Mutating a minibinder against a RelE/ParE family toxin

The target was a RelE/ParE family toxin from a type II toxin-antitoxin system of Bacillota. Its binding site combined an N-terminal strand, helices bearing both hydrophobic and acidic side chains, and a patch of tryptophans.

Target sequence: MYNILFYEDEEGNRPVESFINQLDVAALNNKNARVQLEQIIYCLNRLEDKGTRAGEKFTKRISGEIWELRPGNNRILFFGWNGNHFVLLHHFAKTTQKTPPREIVIARRRMDNWLARNGRSD

The starting binder, 85 residues long: DIERLDLTGKSEAEIRAVFAEVRARARARGLSTAPLRVRKEGEELGSTISFVASPSSGASSAPSLSELKLLLELRRIARRAARRR

Modelled complex:
């Protein structure tokens, strides 16, 4: 069982949480948004329960400590923190088979920022 | 503790206010929120929220998945109440 957290910058912005909230609000009247939301929540529940042992259809290691969660046509980059946590850093829509380098750069910058502010206990 | 909620007719802003209060109470007590449990009424209009003992992450005030799930469930309850009418 893992604790899943949403990255928050110094200004209080929460990019991944905000995206999921937007999907939930839209899901009332938009079937595509509802399907995306359901896929994301399912994959997050798998990550919470199994960690990165959920299988390659759900998670994939991308670069260094950065992993990718693969809900449908959405992607969420995350990393493991303090042994039993995952921090969700960045979301993007899948457009190619390989994760674009620019998305990895954003996630790594946010990971470095998170660690600078919150530390690492291991 | 279990807290009874009446979400009938609440707007998105009111739902967010309920969410913020529940989250603040849980964090002040070092608790987390469990998934909502529907009790007694058989219909979700009388749903309850359980607070369970869980070590908070000692290192962060960042929002958690369990807190997001609470907000999503409060919306679902409010939507069902509106539809049943």
């Amino acid at each position: 069982m893992y604790n899943i957290l949403f990255y928050e910058d110094e200004e209080g912005n929460r990019p991944v949480e905000s995206f999921i909230n937007q999907l939930d609000v839209a899901a009332l009247n938009n079937k595509n948004a509802r399907v995306q939301l359901e896929q994301i929540i399912y994959c997050l529940n798998r990550l919470e329960d199994k960690g990165t042992r959920a299988g390659e259809k759900f998670t994939k290691r991308i670069s260094g400590e950065i992993w990718e969660l693969r809900p449908g046509n959405n992607r969420i980059l995350f990393f493991g923190w303090n042994g039993n946590h995952f921090v969700l850093l960045h979301h993007f829509a899948k457009t190619t088979q390989k994760t674009p380098p620019r998305e990895i750069v954003i996630a790594r910058r946010r990971m470095d920022n998170w660690l600078a502010r919150n530390g690492r206990s291991d | 503790d279990i807290e009874r909620l009446d979400l009938t007719g609440k707007s998105e802003a009111e739902i967010r206010a309920v969410f913020a209060e529940v989250r603040a109470r849980a964090r002040a007590r070092g608790l987390s929120t469990a998934p909502l449990r529907v009790r007694k009424e058989g219909e979700e209009l009388g749903s309850t929220i359980s607070f369970v003992a869980s070590p908070s992450s000692g290192a962060s005030s960042a929002p958690s998945l369990s807190e997001l799930k609470l907000l999503l469930e409060l919306r679902r309850i409010a939507r069902r109440a509106a539809r049943r009418r």

All structures and binding outcomes here were computed, and none was measured. Each trial mutated the working design, meaning the best binder so far, and was judged against it.

The first trial changed Arg16 to His and Leu68 to Ala, which in silico lowered affinity sharply. Leu68, in the binder's second helix, had rested against target Phe6 and Ile20, whereas Arg16, in the first helix, only grazed target Asn21. The variant could not be placed reliably on the target. Lost hydrophobic packing seemed the likelier cause, although neither mutation was tested alone.

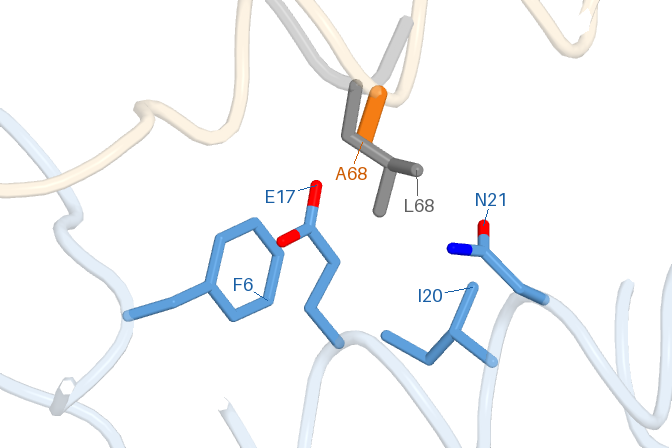
Leu68 to Ala, with the old side chain gray, the new one orange, and target Phe6, Glu17, Ile20 and Asn21 blue. Only one of the repeated predictions is pictured each time, with dashes for its possible hydrogen bonds; some don't hold up in repeat predictions, and the text doesn't count them.

With Glu12 changed to Leu and Leu68 to Trp, binding was likely to be poorer. Glu12, in the first helix, had no lasting contact with the target. Tryptophan kept position 68 hydrophobic, but its ring may have been too bulky beside target Phe6 and Ile20. No dependable model of the complex emerged to confirm this.

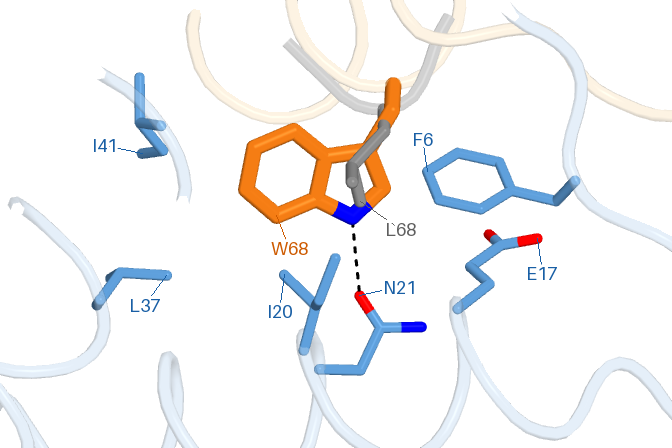
Leu68 to Trp among target Phe6, Ile20, Leu37 and Ile41.

Predicted binding dropped when Pro63 was changed to Asp and Leu68 to Phe. Pro63, in a binder loop, had made a backbone hydrogen bond with target Phe6 and lain against Phe6, Arg14 and Glu17. Aspartate would loosen that loop and bring negative charge near target Glu17, while phenylalanine might fit less well than leucine. The bound arrangement was uncertain, leaving both explanations open.

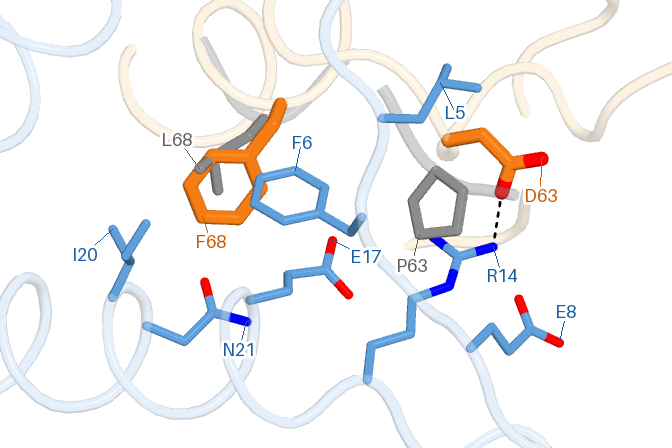
Pro63 to Asp and Leu68 to Phe near target Phe6, Arg14, Glu17 and Ile20.

The variant with Ala62 to Gln and Arg75 to Asn was predicted to bind far worse. The small loop residue Ala62 had sat against target Trp114, and Arg75, in the second helix, had formed a hydrogen bond with target Asn21 and a salt bridge with Asp24. Glutamine may have crowded the tryptophan, and asparagine removed a charge, but no convincing complex remained to inspect.

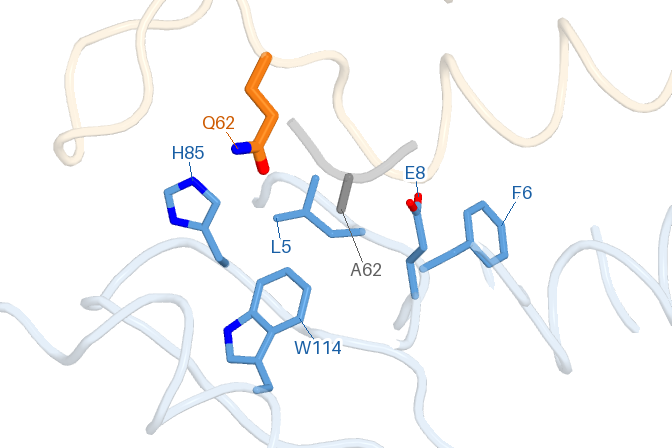
Ala62 to Gln, laid onto the earlier design's pose, near target Phe6, His85 and Trp114.

What Leu72 to Gly did to modelled binding was weaken it greatly. Leu72 had reached from the second helix to target Asp24 and Ile41, and without it the binder had no well-defined placement. Glycine lacks a side chain and tends to destabilize helices, so this single mutation probably cost both packing and structure.

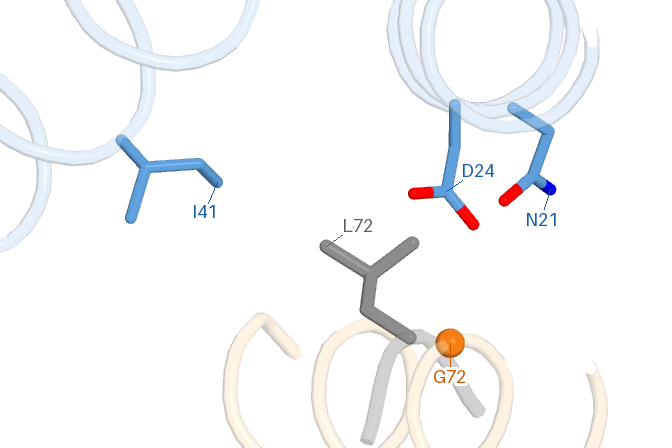
Leu72 to Gly beside target Asn21, Asp24 and Ile41.

In silico, Arg75 to Ala left affinity about the same. Alanine gave up the bonds to target Asn21 and Asp24 and merely brushed the aspartate, while binder Arg16 picked up a hydrogen bond to Asn21. Either that compensated or the original bonds were worth little, as often happens where water competes for polar groups. The mutation was not kept.

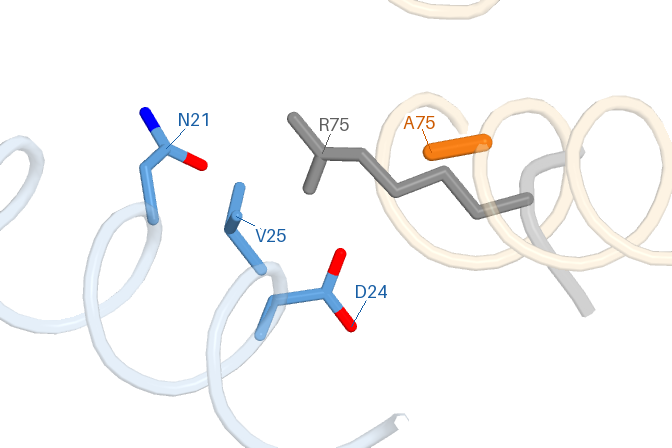
Arg75 to Ala beside target Asn21, Asp24 and Val25.

With Lys69 changed to Leu and Arg75 to Asn, binding was expected to be much poorer. Lys69, in the second helix, had offered a hydrogen bond to target Asn45 and a salt bridge to Glu48, neither of which a leucine side chain can make. No reliable complex was found. Since position 75 had tolerated alanine, suspicion fell on losing the lysine, though asparagine, a poor helix former, could also have hurt.

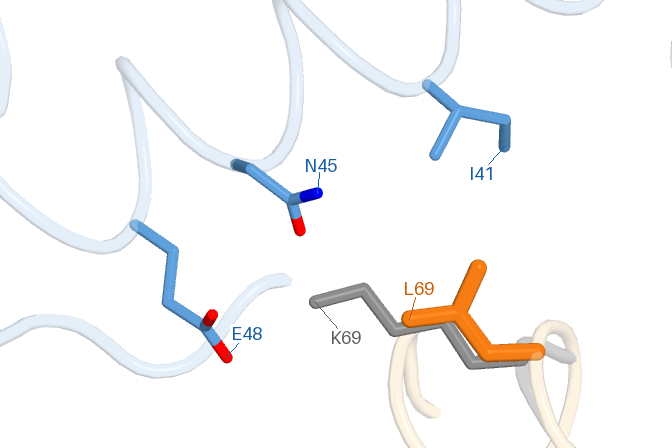
Lys69 to Leu near target Ile41, Asn45 and Glu48.

Given Leu72 to Lys and Arg75 to Lys, computed binding fell steeply. The binder's position on the target became uncertain. The exchange at 75 preserved charge, whereas that at 72 put a charge where leucine had met target Ile41. Together with the glycine result, this suggested that position 72 needed hydrophobic packing despite the nearby target Asp24.

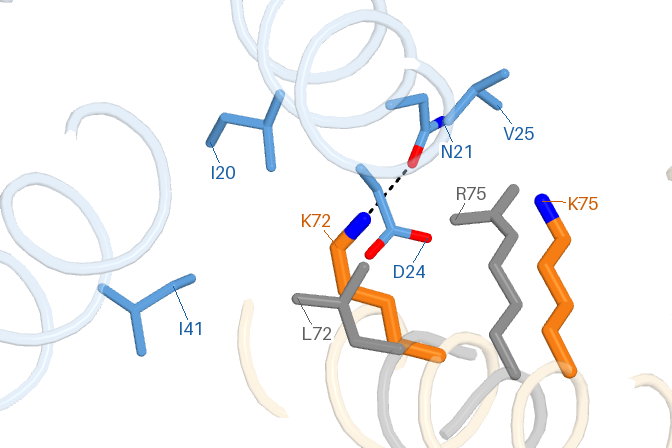
Leu72 to Lys and Arg75 to Lys near target Ile20, Asn21, Asp24 and Ile41.

The Leu65 to Asp variant bound far worse in the prediction. Leu65, near the start of the second helix, had nestled among target Ile4, Phe6 and Leu44, its backbone hydrogen-bonded to that of Ile4. Burying a carboxylate among such residues is costly, which probably explained why no credible bound structure appeared.

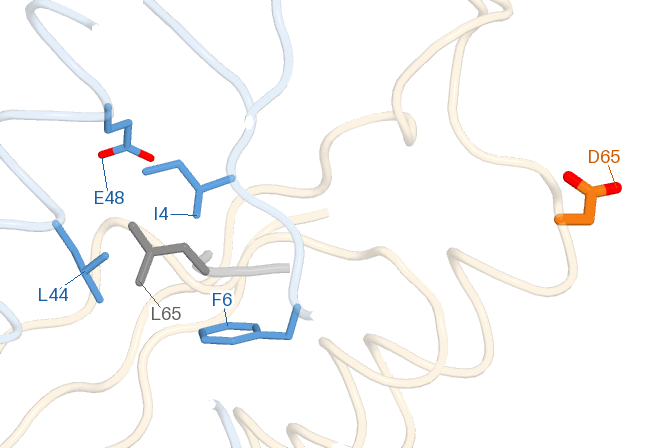
Leu65 to Asp, laid onto the earlier design's pose, with target Ile4, Phe6, Leu44 and Glu48.

The predicted effect of Ser47 to Gly with Leu65 to Tyr was to strengthen binding. Tyrosine retained leucine's contacts, extended its packing to target Ile41, Asn45 and Glu48, and hydrogen-bonded to Asn45 and the Ile41 backbone. A ring tipped with a hydroxyl seemed to suit this hydrophobic patch with polar edges. Elsewhere, binder Arg16 gained a salt bridge to target Glu17, while binder Lys69 and Arg79 lost hydrogen bonds. Position 47, in a binder strand, had no steady contact before or after, though an indirect contribution remained possible. Both mutations entered the working design.

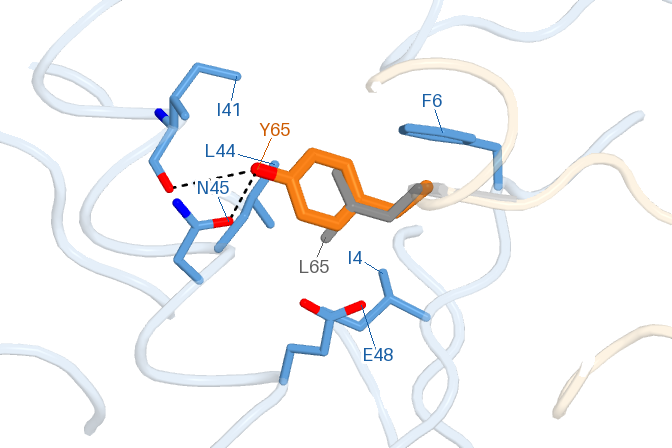
Leu65 to Tyr among target Ile4, Phe6, Ile41, Leu44, Asn45 and Glu48.

In silico, Tyr65 to Ala cut affinity severely. A methyl group could neither span the surface from target Ile4 to Leu44 nor replace the hydroxyl's hydrogen bonds, and the binder no longer settled into a clear position. Being nonpolar was apparently insufficient here without size.

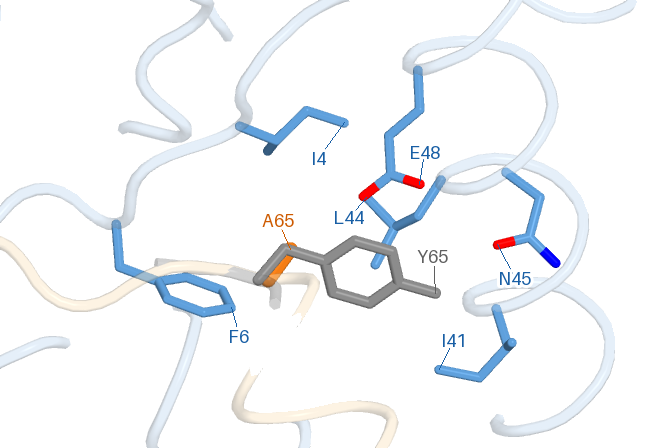
Tyr65 to Ala with target Ile4, Phe6, Ile41, Leu44 and Asn45.

With Ala34 changed to Leu and Leu68 to Arg, predicted binding was much poorer. Ala34 lay in a loop without lasting target contact, while Leu68 had been touching target Phe6, Glu17 and Ile20. Arginine might have paired with the glutamate, but no trustworthy complex formed. Its charge was probably a poor match for the hydrophobic neighbors.

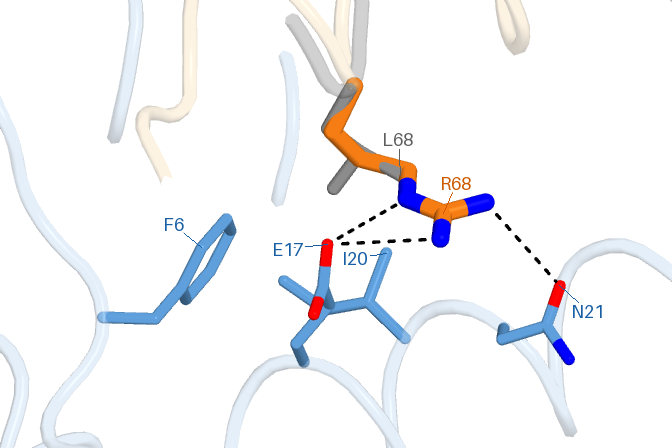
Leu68 to Arg near target Phe6, Glu17, Ile20 and Asn21.

Modelled binding dropped with Gly58 to Met and Arg79 to Phe. In the second helix, phenylalanine preserved the packing against target Leu28 but forfeited the salt bridge to Asp24. In the loop, position 58 traded faint contact with target Trp81 and Asn82 for faint contact with Asn118. Losing either the charge pair or glycine's flexibility could have been responsible.

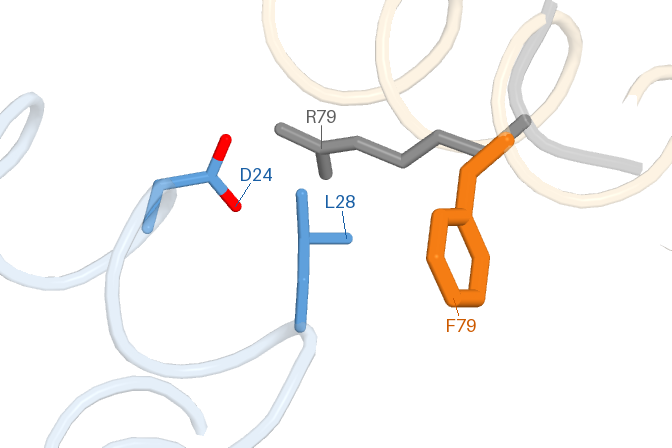
Arg79 to Phe beside target Asp24 and Leu28.

The Glu73 to Arg variant was predicted to bind better. Neither side chain at this second-helix position engaged the target steadily. The backbone of binder Thr33 gained a hydrogen bond to target Asn3, while binder Tyr65 and Leu68 lost some packing, so the contacts did not clearly explain the gain. Reversing the charge may have helped a helix that faced acidic target residues. Arg73 joined the working design.

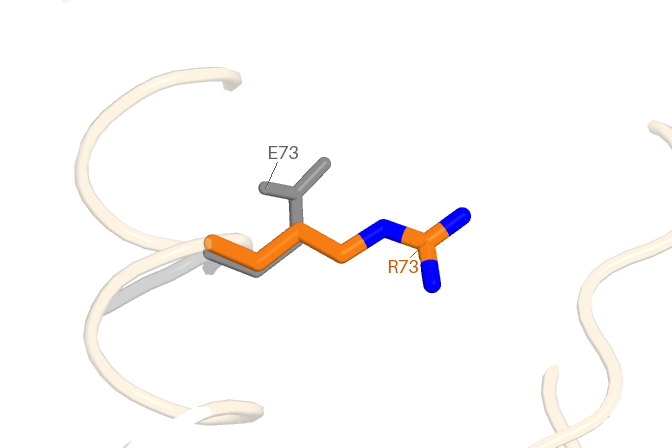
Glu73 to Arg, with no target residue close enough to be drawn.

What Ser60 to Thr and Arg75 to Tyr did to computed binding was weaken it greatly. Ser60, in a loop, had fitted against target Trp81 and Trp114, but the branched threonine only skimmed target Asn118. Tyrosine lost arginine's bonds to target Asn21 and Asp24. Charge pairings along the binder's first helix also changed, suggesting a wider shift that could not be assigned to either mutation alone.

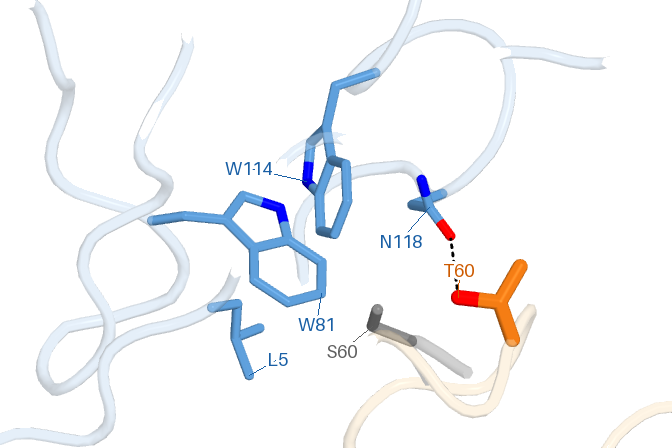
Ser60 to Thr near target Leu5, Trp81, Trp114 and Asn118.

In silico, Pro35 to Leu with Ser60 to Phe lowered affinity. Pro35 had leaned on target Asn3, and Ser60 on the target's tryptophans, yet neither new loop residue held a steady contact. Extra packing by binder Tyr65 and Leu68 did not make up the difference. Aromatic rings often stack with tryptophan, but this loop may have lacked room for one.

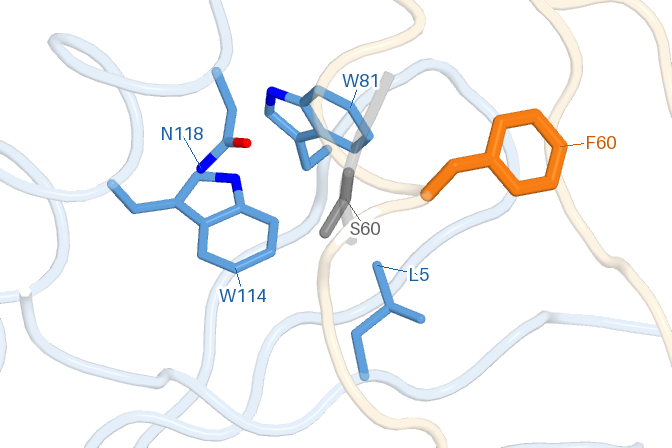
Ser60 to Phe near target Leu5, Trp81, Trp114 and Asn118.

With Pro55 changed to Asn and Ser66 to Arg, binding was expected to be poorer. Arg66, in the second helix, turned a glancing contact with target Glu48 into a salt bridge. However, loop position 55 lost its packing against target Asn82 and Ser121, and binder Thr33 and Pro35 let go of target Asn3. These losses apparently outweighed the new charge pair.

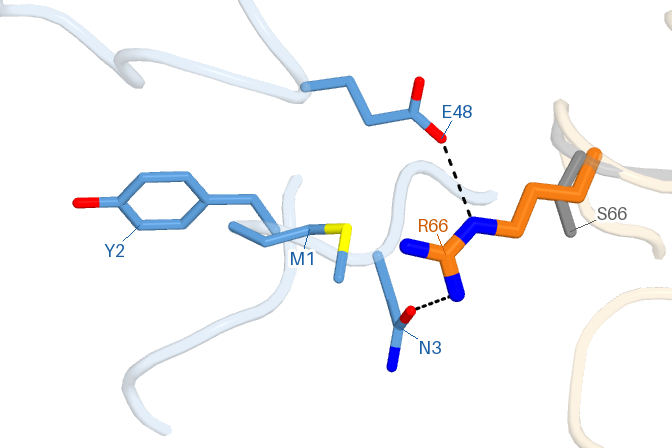
Ser66 to Arg near target Met1, Tyr2, Asn3 and Glu48.

Given Glu21 to Gln and Ser57 to Gly, predicted binding rose. Position 21, in the first helix, had no steady target contact either way. Ser57 had by then lost its initial hydrogen bond to target His85, and glycine only brushed target Asn82. However, the backbone of binder Gly58 gained a hydrogen bond to Asn82, and binder Arg27 gained one to the backbone of target Arg117. A more flexible loop may have settled closer, though removing a negative charge could also have helped. Both mutations were kept.

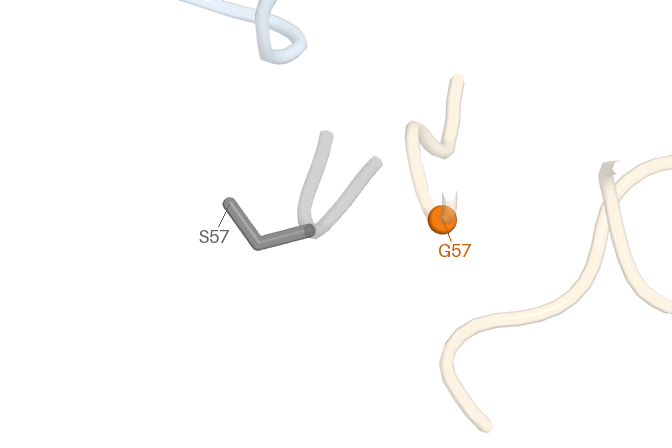
Ser57 to Gly, with the old binder laid onto the new pose and no target residue close enough to be drawn.

The best design overall carried Glu21 to Gln, Ser47 to Gly, Ser57 to Gly, Leu65 to Tyr and Glu73 to Arg. It was predicted to bind far better than the starting design, with a confidently modelled interface.

Final sequence: DIERLDLTGKSEAEIRAVFAQVRARARARGLSTAPLRVRKEGEELGGTISFVASPSGGASSAPSYSELKLLLRLRRIARRAARRR

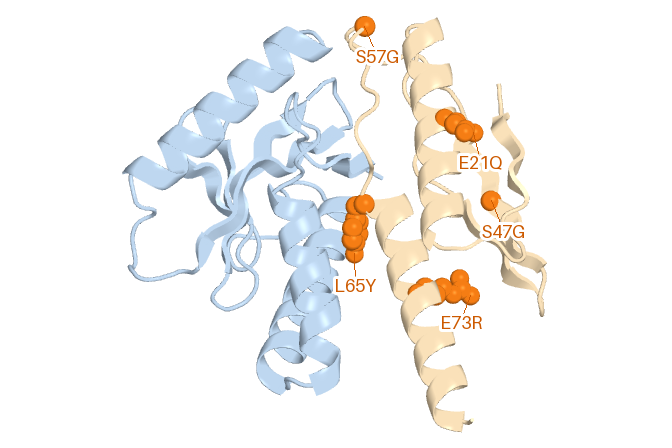
The final complex, with the target pale blue, the binder pale orange, and side chains that differ from the start as orange spheres.

The predictions favored an interface carried by the binder's second helix. Position 65 needed a large, mostly hydrophobic side chain against target Ile4, Phe6 and Leu44, and the best designs used tyrosine, which also reached polar partners. Leucine was preferred at 68 and 72, where every variant that shrank, enlarged or charged the side chain fared worse, though usually alongside another mutation. Around this core, the favored designs kept binder Lys69 facing target Glu48 and binder Arg79 facing target Asp24, and had arginine instead of glutamate at 73. Binder Arg75 could give way to alanine.

In the binder's loops, the predictions favored small residues at 60 and 62 against the target's tryptophans, glycine at 57 and 58, and proline at 35, 55 and 63, all on the weaker evidence of paired mutations. They argued against charges or cavities in the hydrophobic core, bulk beside the tryptophans, and trading existing loop contacts for a new salt bridge.